# Side-chain replacements in an antibody Fv against an ABM domain-containing protein

The starting design is an antibody Fv modelled against an ABM domain-containing protein, where it sits across a helical surface and the neighbouring strands. All structures and binding changes described here are computational predictions, not experimental observations.

Target sequence: MSNNTLSIIAVLKAKTGQRDNLKSALQALIVPTRKEDGCLDYALFQLQETPDVFYVRESWKGQEALDAHIALPHFQAFVEQMDSLLAEPLQLIRLTAVEP

Starting design: VH: EVQLVQSGAEVKKPGSSVKVSCKASGYTTNLPYSSWVRQAPGQGLEWMGEIYLWNDTTYYAQKFQGRVTITADESTSTAYMELSSLRSEDTAVYYCARRPFYHFFLEYWGQGTLVTVSS VL: NFMLTQPHSVSESPGKTVTISCTRSSGSIDDQSVQWYQQRPGSAPTTVIYRNNKRASGVPDRFSGSIDSSSNSASLTISGLKTEDEADYYCQSYDASGHALVFGGGTKLTVL

Numbering is sequential along each chain, and binder residues are marked VH or VL.

VH Tyr33 and VH Tyr59 hydrogen-bond to target Asp67, while VH Tyr52, Asn55 and Thr57 gather around target Gln63. VH Trp54 lies against target strand residues Leu92 and Arg94. In CDR-H3, VH Phe101, Tyr102 and Phe104 cover a largely nonpolar patch that includes target Ile70, Val79 and Leu92. VL Gln32 and Tyr94 meet target Ala71, and VL Arg51 and Lys54 form salt bridges with target Glu80.

Each mutant is compared with its parent, the best design up to that point.

## VL p.Tyr94Asn

The CDR-L3 mutant VL p.Tyr94Asn is predicted to bind more weakly, so the starting design remains the parent. Tyrosine rests against target Ala71, whereas the shorter asparagine makes no lasting contact. The pose also shifts, and VH Asn55 loses its hydrogen bond to target Gln63, suggesting that the ring helps position the Fv.

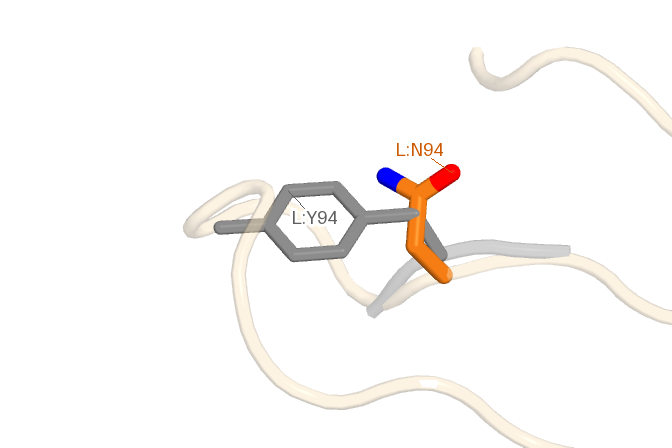
VL p.Tyr94Asn, with the old binder laid onto the new pose, shows the old side chain in gray and the new in orange; target residues, blue in close-ups, are too distant to appear here. In every panel, a dashed line is a polar contact in that particular model; the discussion ignores those that don't recur across predictions.

## VL p.His99Phe

With VL p.His99Phe, also in CDR-L3, the Fv is predicted to bind more tightly, and this mutant becomes the parent. Histidine only grazes target Asp67, but phenylalanine lies against target Glu64, Asp67 and Ala68. Even acidic side chains have nonpolar stems, which probably suit the hydrophobic ring.

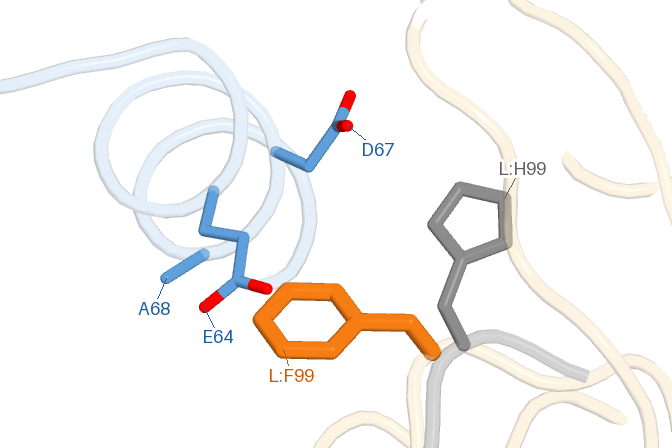
VL p.His99Phe is shown with target Glu64, Asp67 and Ala68.

## VH p.Tyr59Asp

By the model, VH p.Tyr59Asp in CDR-H2 makes the Fv far less likely to bind. The parent's tyrosine touches target Glu64 and Asp67 and hydrogen-bonds to the latter. Aspartate gives up these interactions and brings a negative charge near both carboxylates, so repulsion probably compounds the loss.

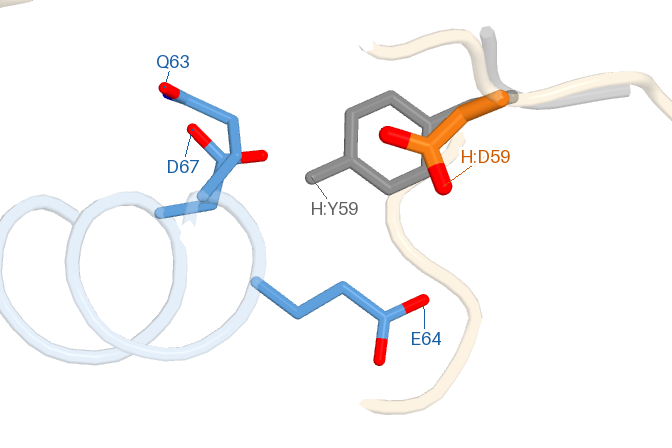
VH p.Tyr59Asp appears beside target Gln63, Glu64 and Asp67.

## VH p.Tyr52Phe and VH p.Asn55Asp

Combining VH p.Tyr52Phe and VH p.Asn55Asp in CDR-H2 gives a mutant predicted to bind more weakly. Phenylalanine preserves the ring's contact with target Gln63, but aspartate loses asparagine's hydrogen bond to that residue. The missing bond is a plausible cause, although this pair alone cannot separate the replacements.

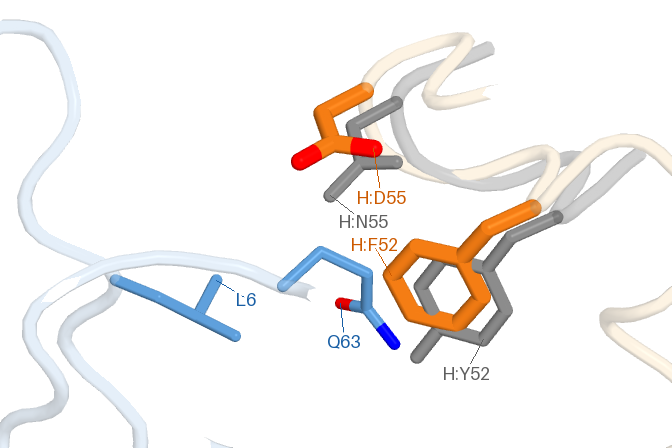
VH p.Tyr52Phe and VH p.Asn55Asp are shown with target Leu6 and Gln63.

## VH p.Asn55Asp

Carrying VH p.Asn55Asp alone, the Fv is predicted to bind far more weakly. Aspartate gains a salt bridge to target Arg94 but again forfeits the hydrogen bond to target Gln63. An amide can donate a hydrogen bond whereas a carboxylate cannot, and the new charge pair apparently fails to compensate.

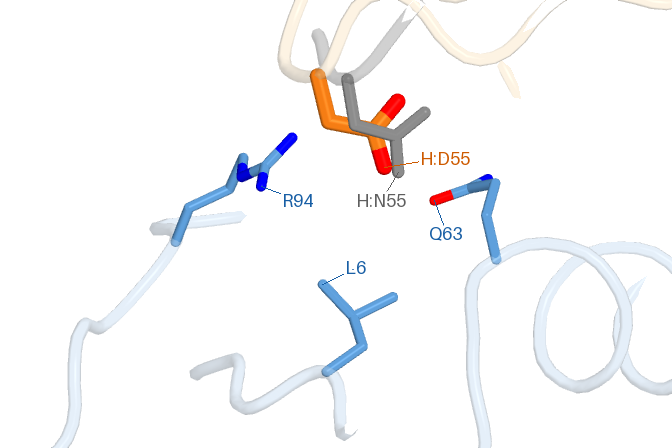
VH p.Asn55Asp is drawn with target Leu6, Gln63 and Arg94.

## VH p.Ser34Ile and VH p.Tyr52Phe

The mutant with VH p.Ser34Ile and VH p.Tyr52Phe is predicted to bind more tightly, and both replacements pass into the new parent. VH position 34, in CDR-H1, has no persistent target contact before or after, and the ring at VH position 52 stays against target Gln63. Elsewhere, VH Trp54 gains contact with target Ile8 while VH Tyr102 leaves target Phe75. These changes do not clearly explain the gain, and neither replacement can be credited alone.

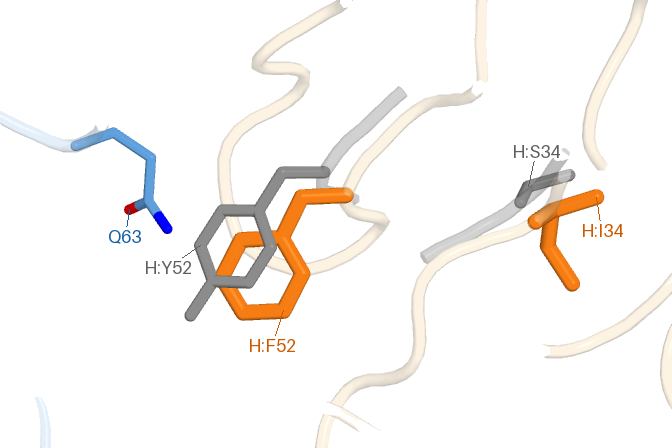
VH p.Ser34Ile and VH p.Tyr52Phe appear with target Gln63.

## VH p.Phe104Ile

Weaker binding is predicted for VH p.Phe104Ile in CDR-H3, and the parent is kept. Phenylalanine covers target Ile70 and Ala71, which the shorter, branched isoleucine seems unable to reach. The backbone hydrogen bonds from VH Trp54 to target Arg94 and from VH Tyr102 to target Gln76 also disappear.

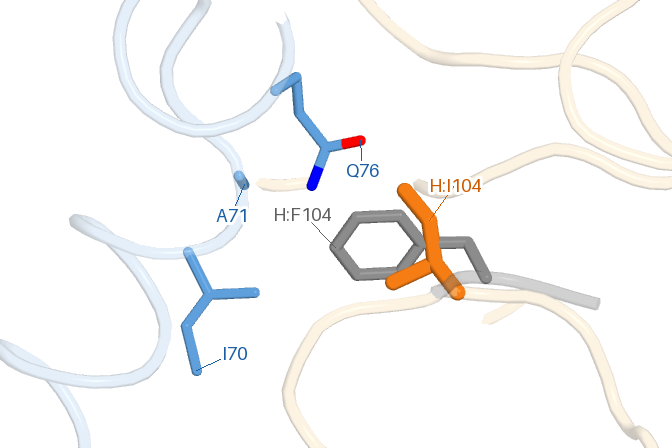
VH p.Phe104Ile is shown with target Ile70, Ala71 and Gln76.

## VL p.Tyr94Ser

VL p.Tyr94Ser leaves the Fv far less likely to bind, by the model. The small serine loses touch with target Ala71, and VH Tyr59 no longer lies against target Glu64 and Asp67. A new hydrogen bond between VL Tyr50 and target Asp83 appears insufficient to offset this.

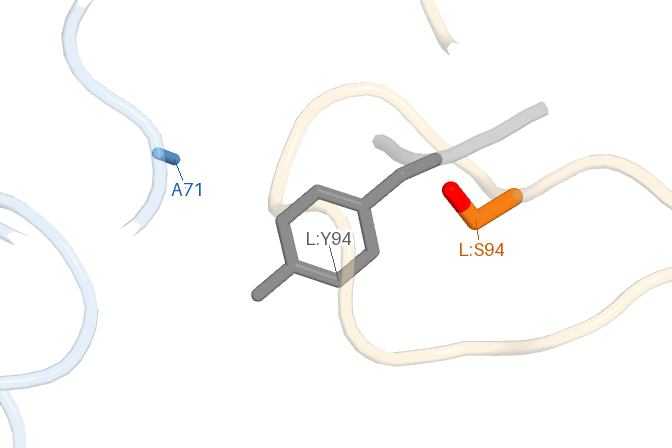
VL p.Tyr94Ser is drawn with target Ala71.

## VH p.Asn30Asp and VH p.Asn55Asp

When VH p.Asn30Asp accompanies VH p.Asn55Asp, the mutant is predicted to bind more weakly. VH Asn30, in CDR-H1, has only a glancing contact with target Pro89 to lose. The hydrogen bond from VH position 55 to target Gln63 is again absent, and target Arg94 loses its salt bridge with VH Glu74. The result fits the earlier aspartate mutants at VH position 55, though the other replacement's share is unknown.

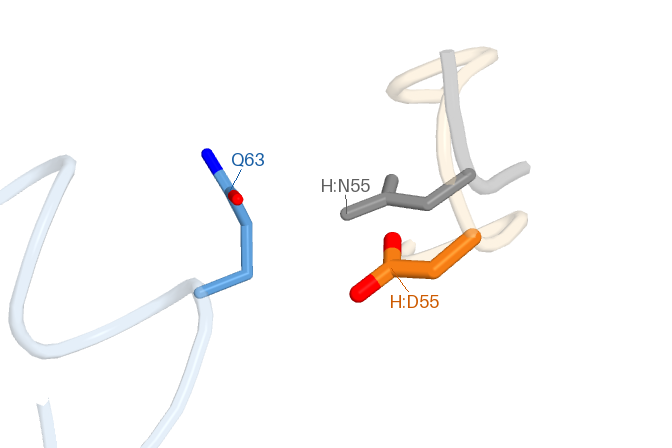
VH p.Asn55Asp is shown with target Gln63.

## VH p.Trp54Phe and VH p.Phe105Tyr

Predicted binding is about unchanged by VH p.Trp54Phe with VH p.Phe105Tyr, and neither is retained. Phenylalanine at VH position 54 keeps tryptophan's contacts with target Ile8, Leu92 and Arg94 and adds target Ile93. VH position 105 has no stable target contact in either form. A smaller aromatic ring thus seems adequate against the strands, at least in this pairing.

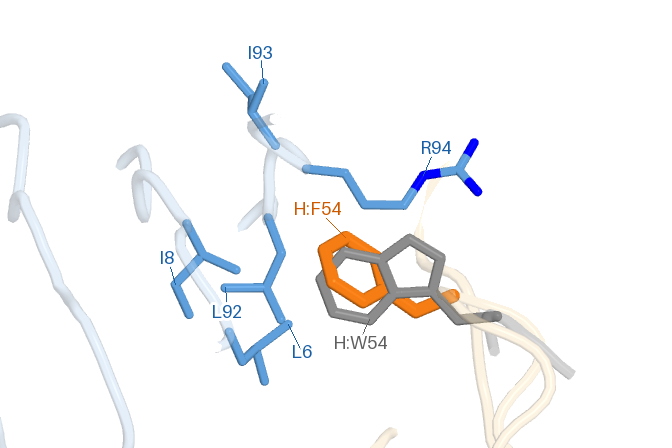
VH p.Trp54Phe appears with target Leu6, Ile8, Leu92, Ile93 and Arg94.

## VH p.Asn30Leu and VH p.Tyr59Asn

The model finds the mutant bearing VH p.Asn30Leu and VH p.Tyr59Asn less likely to bind. Leucine reaches target Leu92, while the new asparagine hydrogen-bonds to target Gln63 in place of tyrosine's contacts with target Glu64 and Asp67. The pose shifts, bringing VH Glu50 near the like-charged target Asp67. Losing the tyrosine may outweigh the added nonpolar contact, but the effects are not isolated.

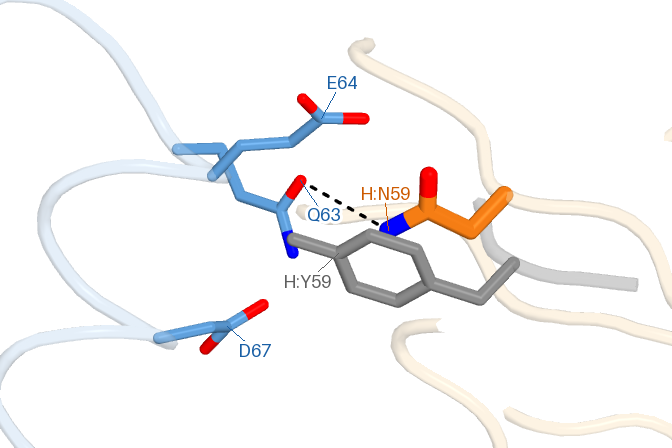
VH p.Tyr59Asn is drawn with target Gln63, Glu64 and Asp67.

## VL p.Tyr94Leu

The VL p.Tyr94Leu mutant is predicted to bind much more weakly. Leucine does not maintain contact with target Ala71, and VL Gln32 loses its hydrogen bond to that residue's backbone. Hydrophobicity alone apparently cannot substitute for tyrosine's length and flat shape.

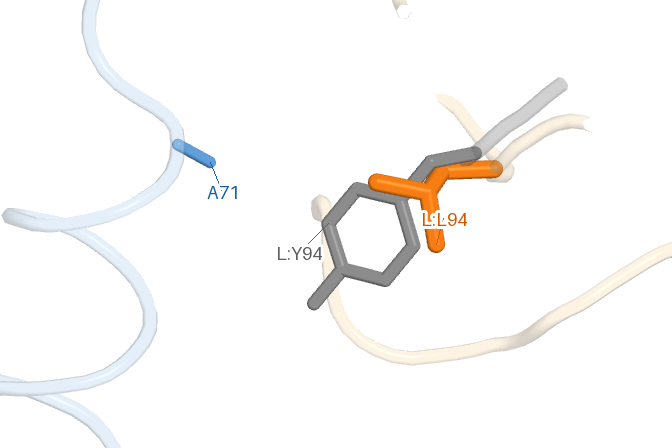
VL p.Tyr94Leu is shown with target Ala71.

## VH p.Tyr102Asp and VL p.Tyr94Ser

Together, VH p.Tyr102Asp and VL p.Tyr94Ser make binding far less likely, by the model. The mutant cannot be placed reliably on the target, so its contacts are unknown. In the parent, VH Tyr102 lies against target Val79 and Met82, a nonpolar surface that would probably disfavor aspartate. However, the serine replacement already carries a large predicted penalty by itself.

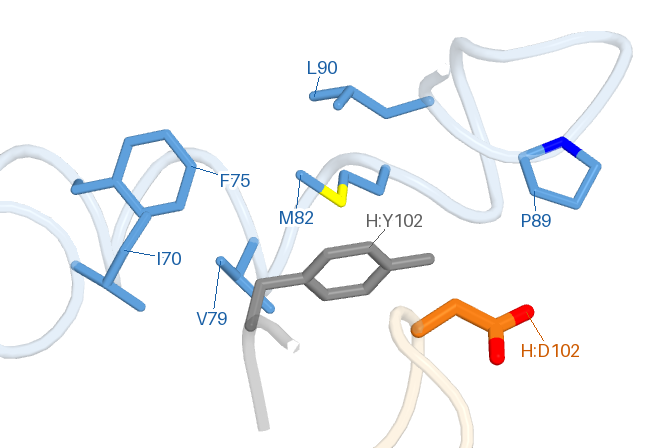
VH p.Tyr102Asp, laid onto the parent's pose, appears with target Ile70, Phe75, Val79, Met82, Pro89 and Leu90.

## VH p.Thr57Ala and VL p.Arg51Tyr

With VH p.Thr57Ala and VL p.Arg51Tyr, the Fv is predicted to bind about as tightly as the parent, which is kept. Alanine still touches target Gln63. In CDR-L2, tyrosine retains a hydrogen bond to target Gln76 but loses arginine's contact with target Val79, and the salt bridges to target Glu80 vanish. New contacts may compensate: VH Trp54 hydrogen-bonds to the backbone of target Leu92, and VH Phe104 meets target Gln76.

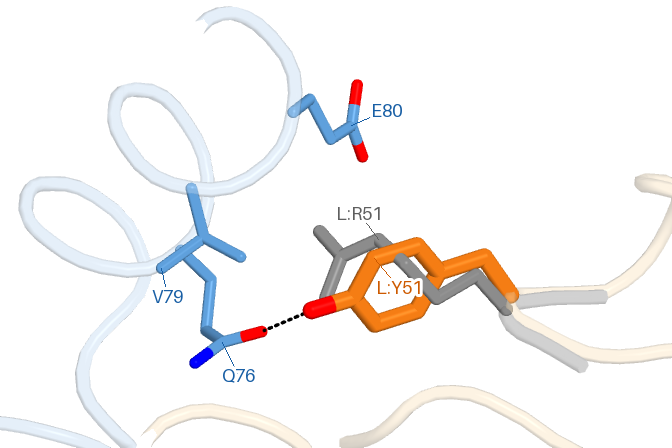
VL p.Arg51Tyr is shown with target Gln76, Val79 and Glu80.

## VL p.Tyr94Trp

Much weaker binding is predicted for VL p.Tyr94Trp. Despite its size, tryptophan only brushes target Asp67 and Ala71. The hydrogen bonds from VH Tyr33 and VH Asn55 to target Gln63 are lost, and VH Glu50 approaches target Asp67. The broader ring probably fits poorly where tyrosine sits, disturbing the neighbouring VH contacts.

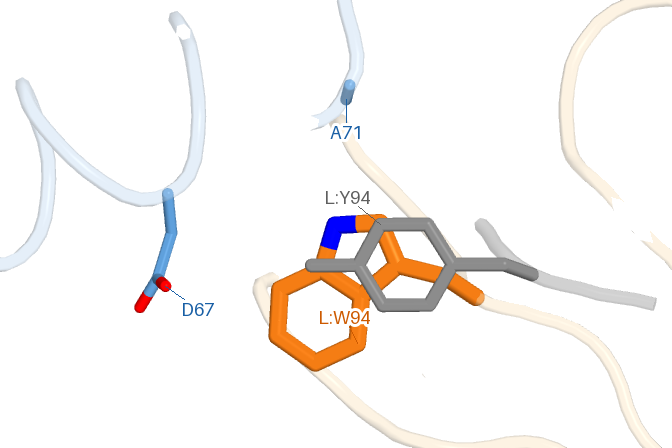
VL p.Tyr94Trp appears with target Asp67 and Ala71.

## VH p.Asn30Ser

VH p.Asn30Ser leaves predicted binding essentially the same and is not carried forward. Asparagine merely skims target Pro89, and serine has no regular partner. In this parent, the position seems to contribute little.

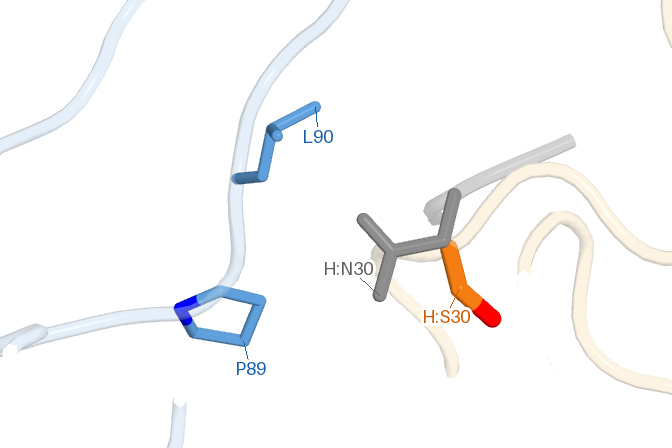
VH p.Asn30Ser is drawn with target Pro89 and Leu90.

## VL p.Phe99Leu

The Fv is predicted to bind more weakly after VL p.Phe99Leu, so phenylalanine stays. Both side chains lie against target Glu64 and Asp67, so the local contacts do not explain the difference. The ring may support the wider interface, since the mutant loses the hydrogen bond from VH Tyr33 to target Gln63 and the contact of VH Trp54 with target Ile8.

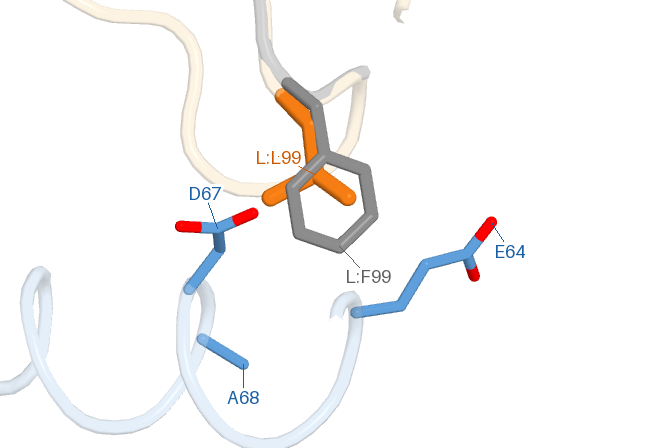
VL p.Phe99Leu is shown with target Glu64, Asp67 and Ala68.

## VH p.Phe101Ile

The CDR-H3 mutant VH p.Phe101Ile is predicted to bind more tightly and becomes the parent. Phenylalanine touches target Leu66, Ile70 and Leu92, of which isoleucine keeps only Leu92. Around it, VH Tyr102 reaches target Ile70, VH Tyr33 settles against target Asp67, and VH Asn30 hydrogen-bonds to the backbone of target Leu90. The smaller side chain may let its neighbours fit better, despite lost hydrogen bonds from VH Tyr33 to target Gln63 and from VH Trp54 to target Arg94.

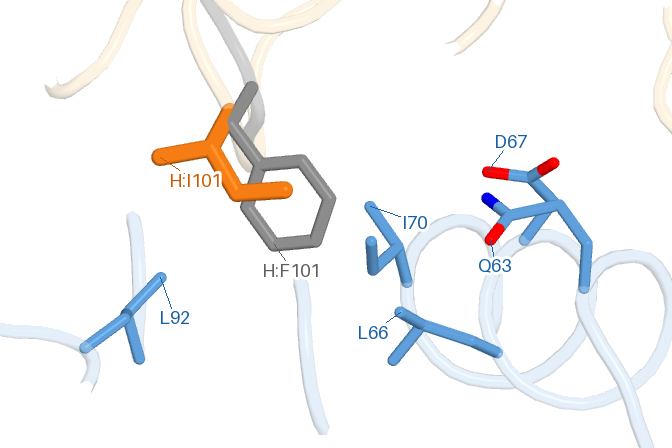
VH p.Phe101Ile appears with target Gln63, Leu66, Asp67, Ile70 and Leu92.

## The resulting design

The best design of the series carries VH p.Ser34Ile, VH p.Tyr52Phe, VH p.Phe101Ile and VL p.His99Phe. It is predicted to bind far more tightly than the starting design, and its interface is modelled with confidence.

Final design: VH: EVQLVQSGAEVKKPGSSVKVSCKASGYTTNLPYISWVRQAPGQGLEWMGEIFLWNDTTYYAQKFQGRVTITADESTSTAYMELSSLRSEDTAVYYCARRPIYHFFLEYWGQGTLVTVSS VL: NFMLTQPHSVSESPGKTVTISCTRSSGSIDDQSVQWYQQRPGSAPTTVIYRNNKRASGVPDRFSGSIDSSSNSASLTISGLKTEDEADYYCQSYDASGFALVFGGGTKLTVL

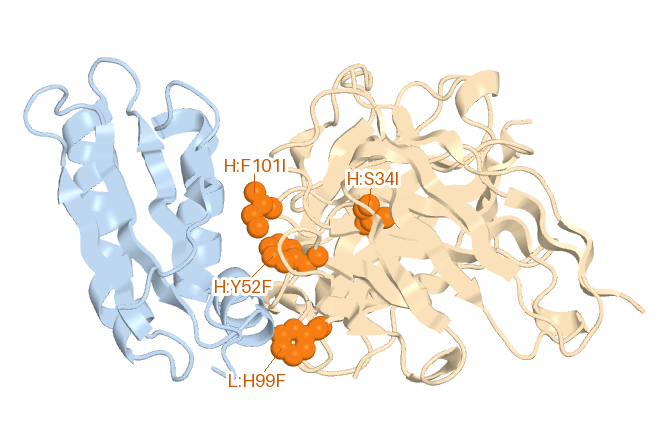
The whole final complex shows the target in pale blue and the binder in pale orange, with side chains that differ from the start as orange spheres.

## What this target wants from a binder

Along the target helix from Gln63 to Ala71, the predictions favor aromatic rings and neutral hydrogen-bonding groups. VH Tyr33 and VH Tyr59 bond to target Asp67, VL Phe99 covers the adjoining surface, and VH Asn55 offers an amide to target Gln63. At target Ala71, shape appears decisive: VL Tyr94 is preferred to asparagine, serine, leucine and tryptophan, and VH Phe104 to isoleucine.

Over the nonpolar patch and strands, the favored arrangement has a compact VH Ile101 beside the broad contact of VH Tyr102, with an aromatic ring at VH position 54. VH position 30 tolerates serine in the parent tested, and the salt bridges to target Glu80 appear dispensable in one paired mutant.

The predictions argue against aspartate at VH positions 55 and 59, even where a salt bridge can form, and against exchanging the rings at VL positions 94 and 99 or VH position 104 for aliphatic side chains.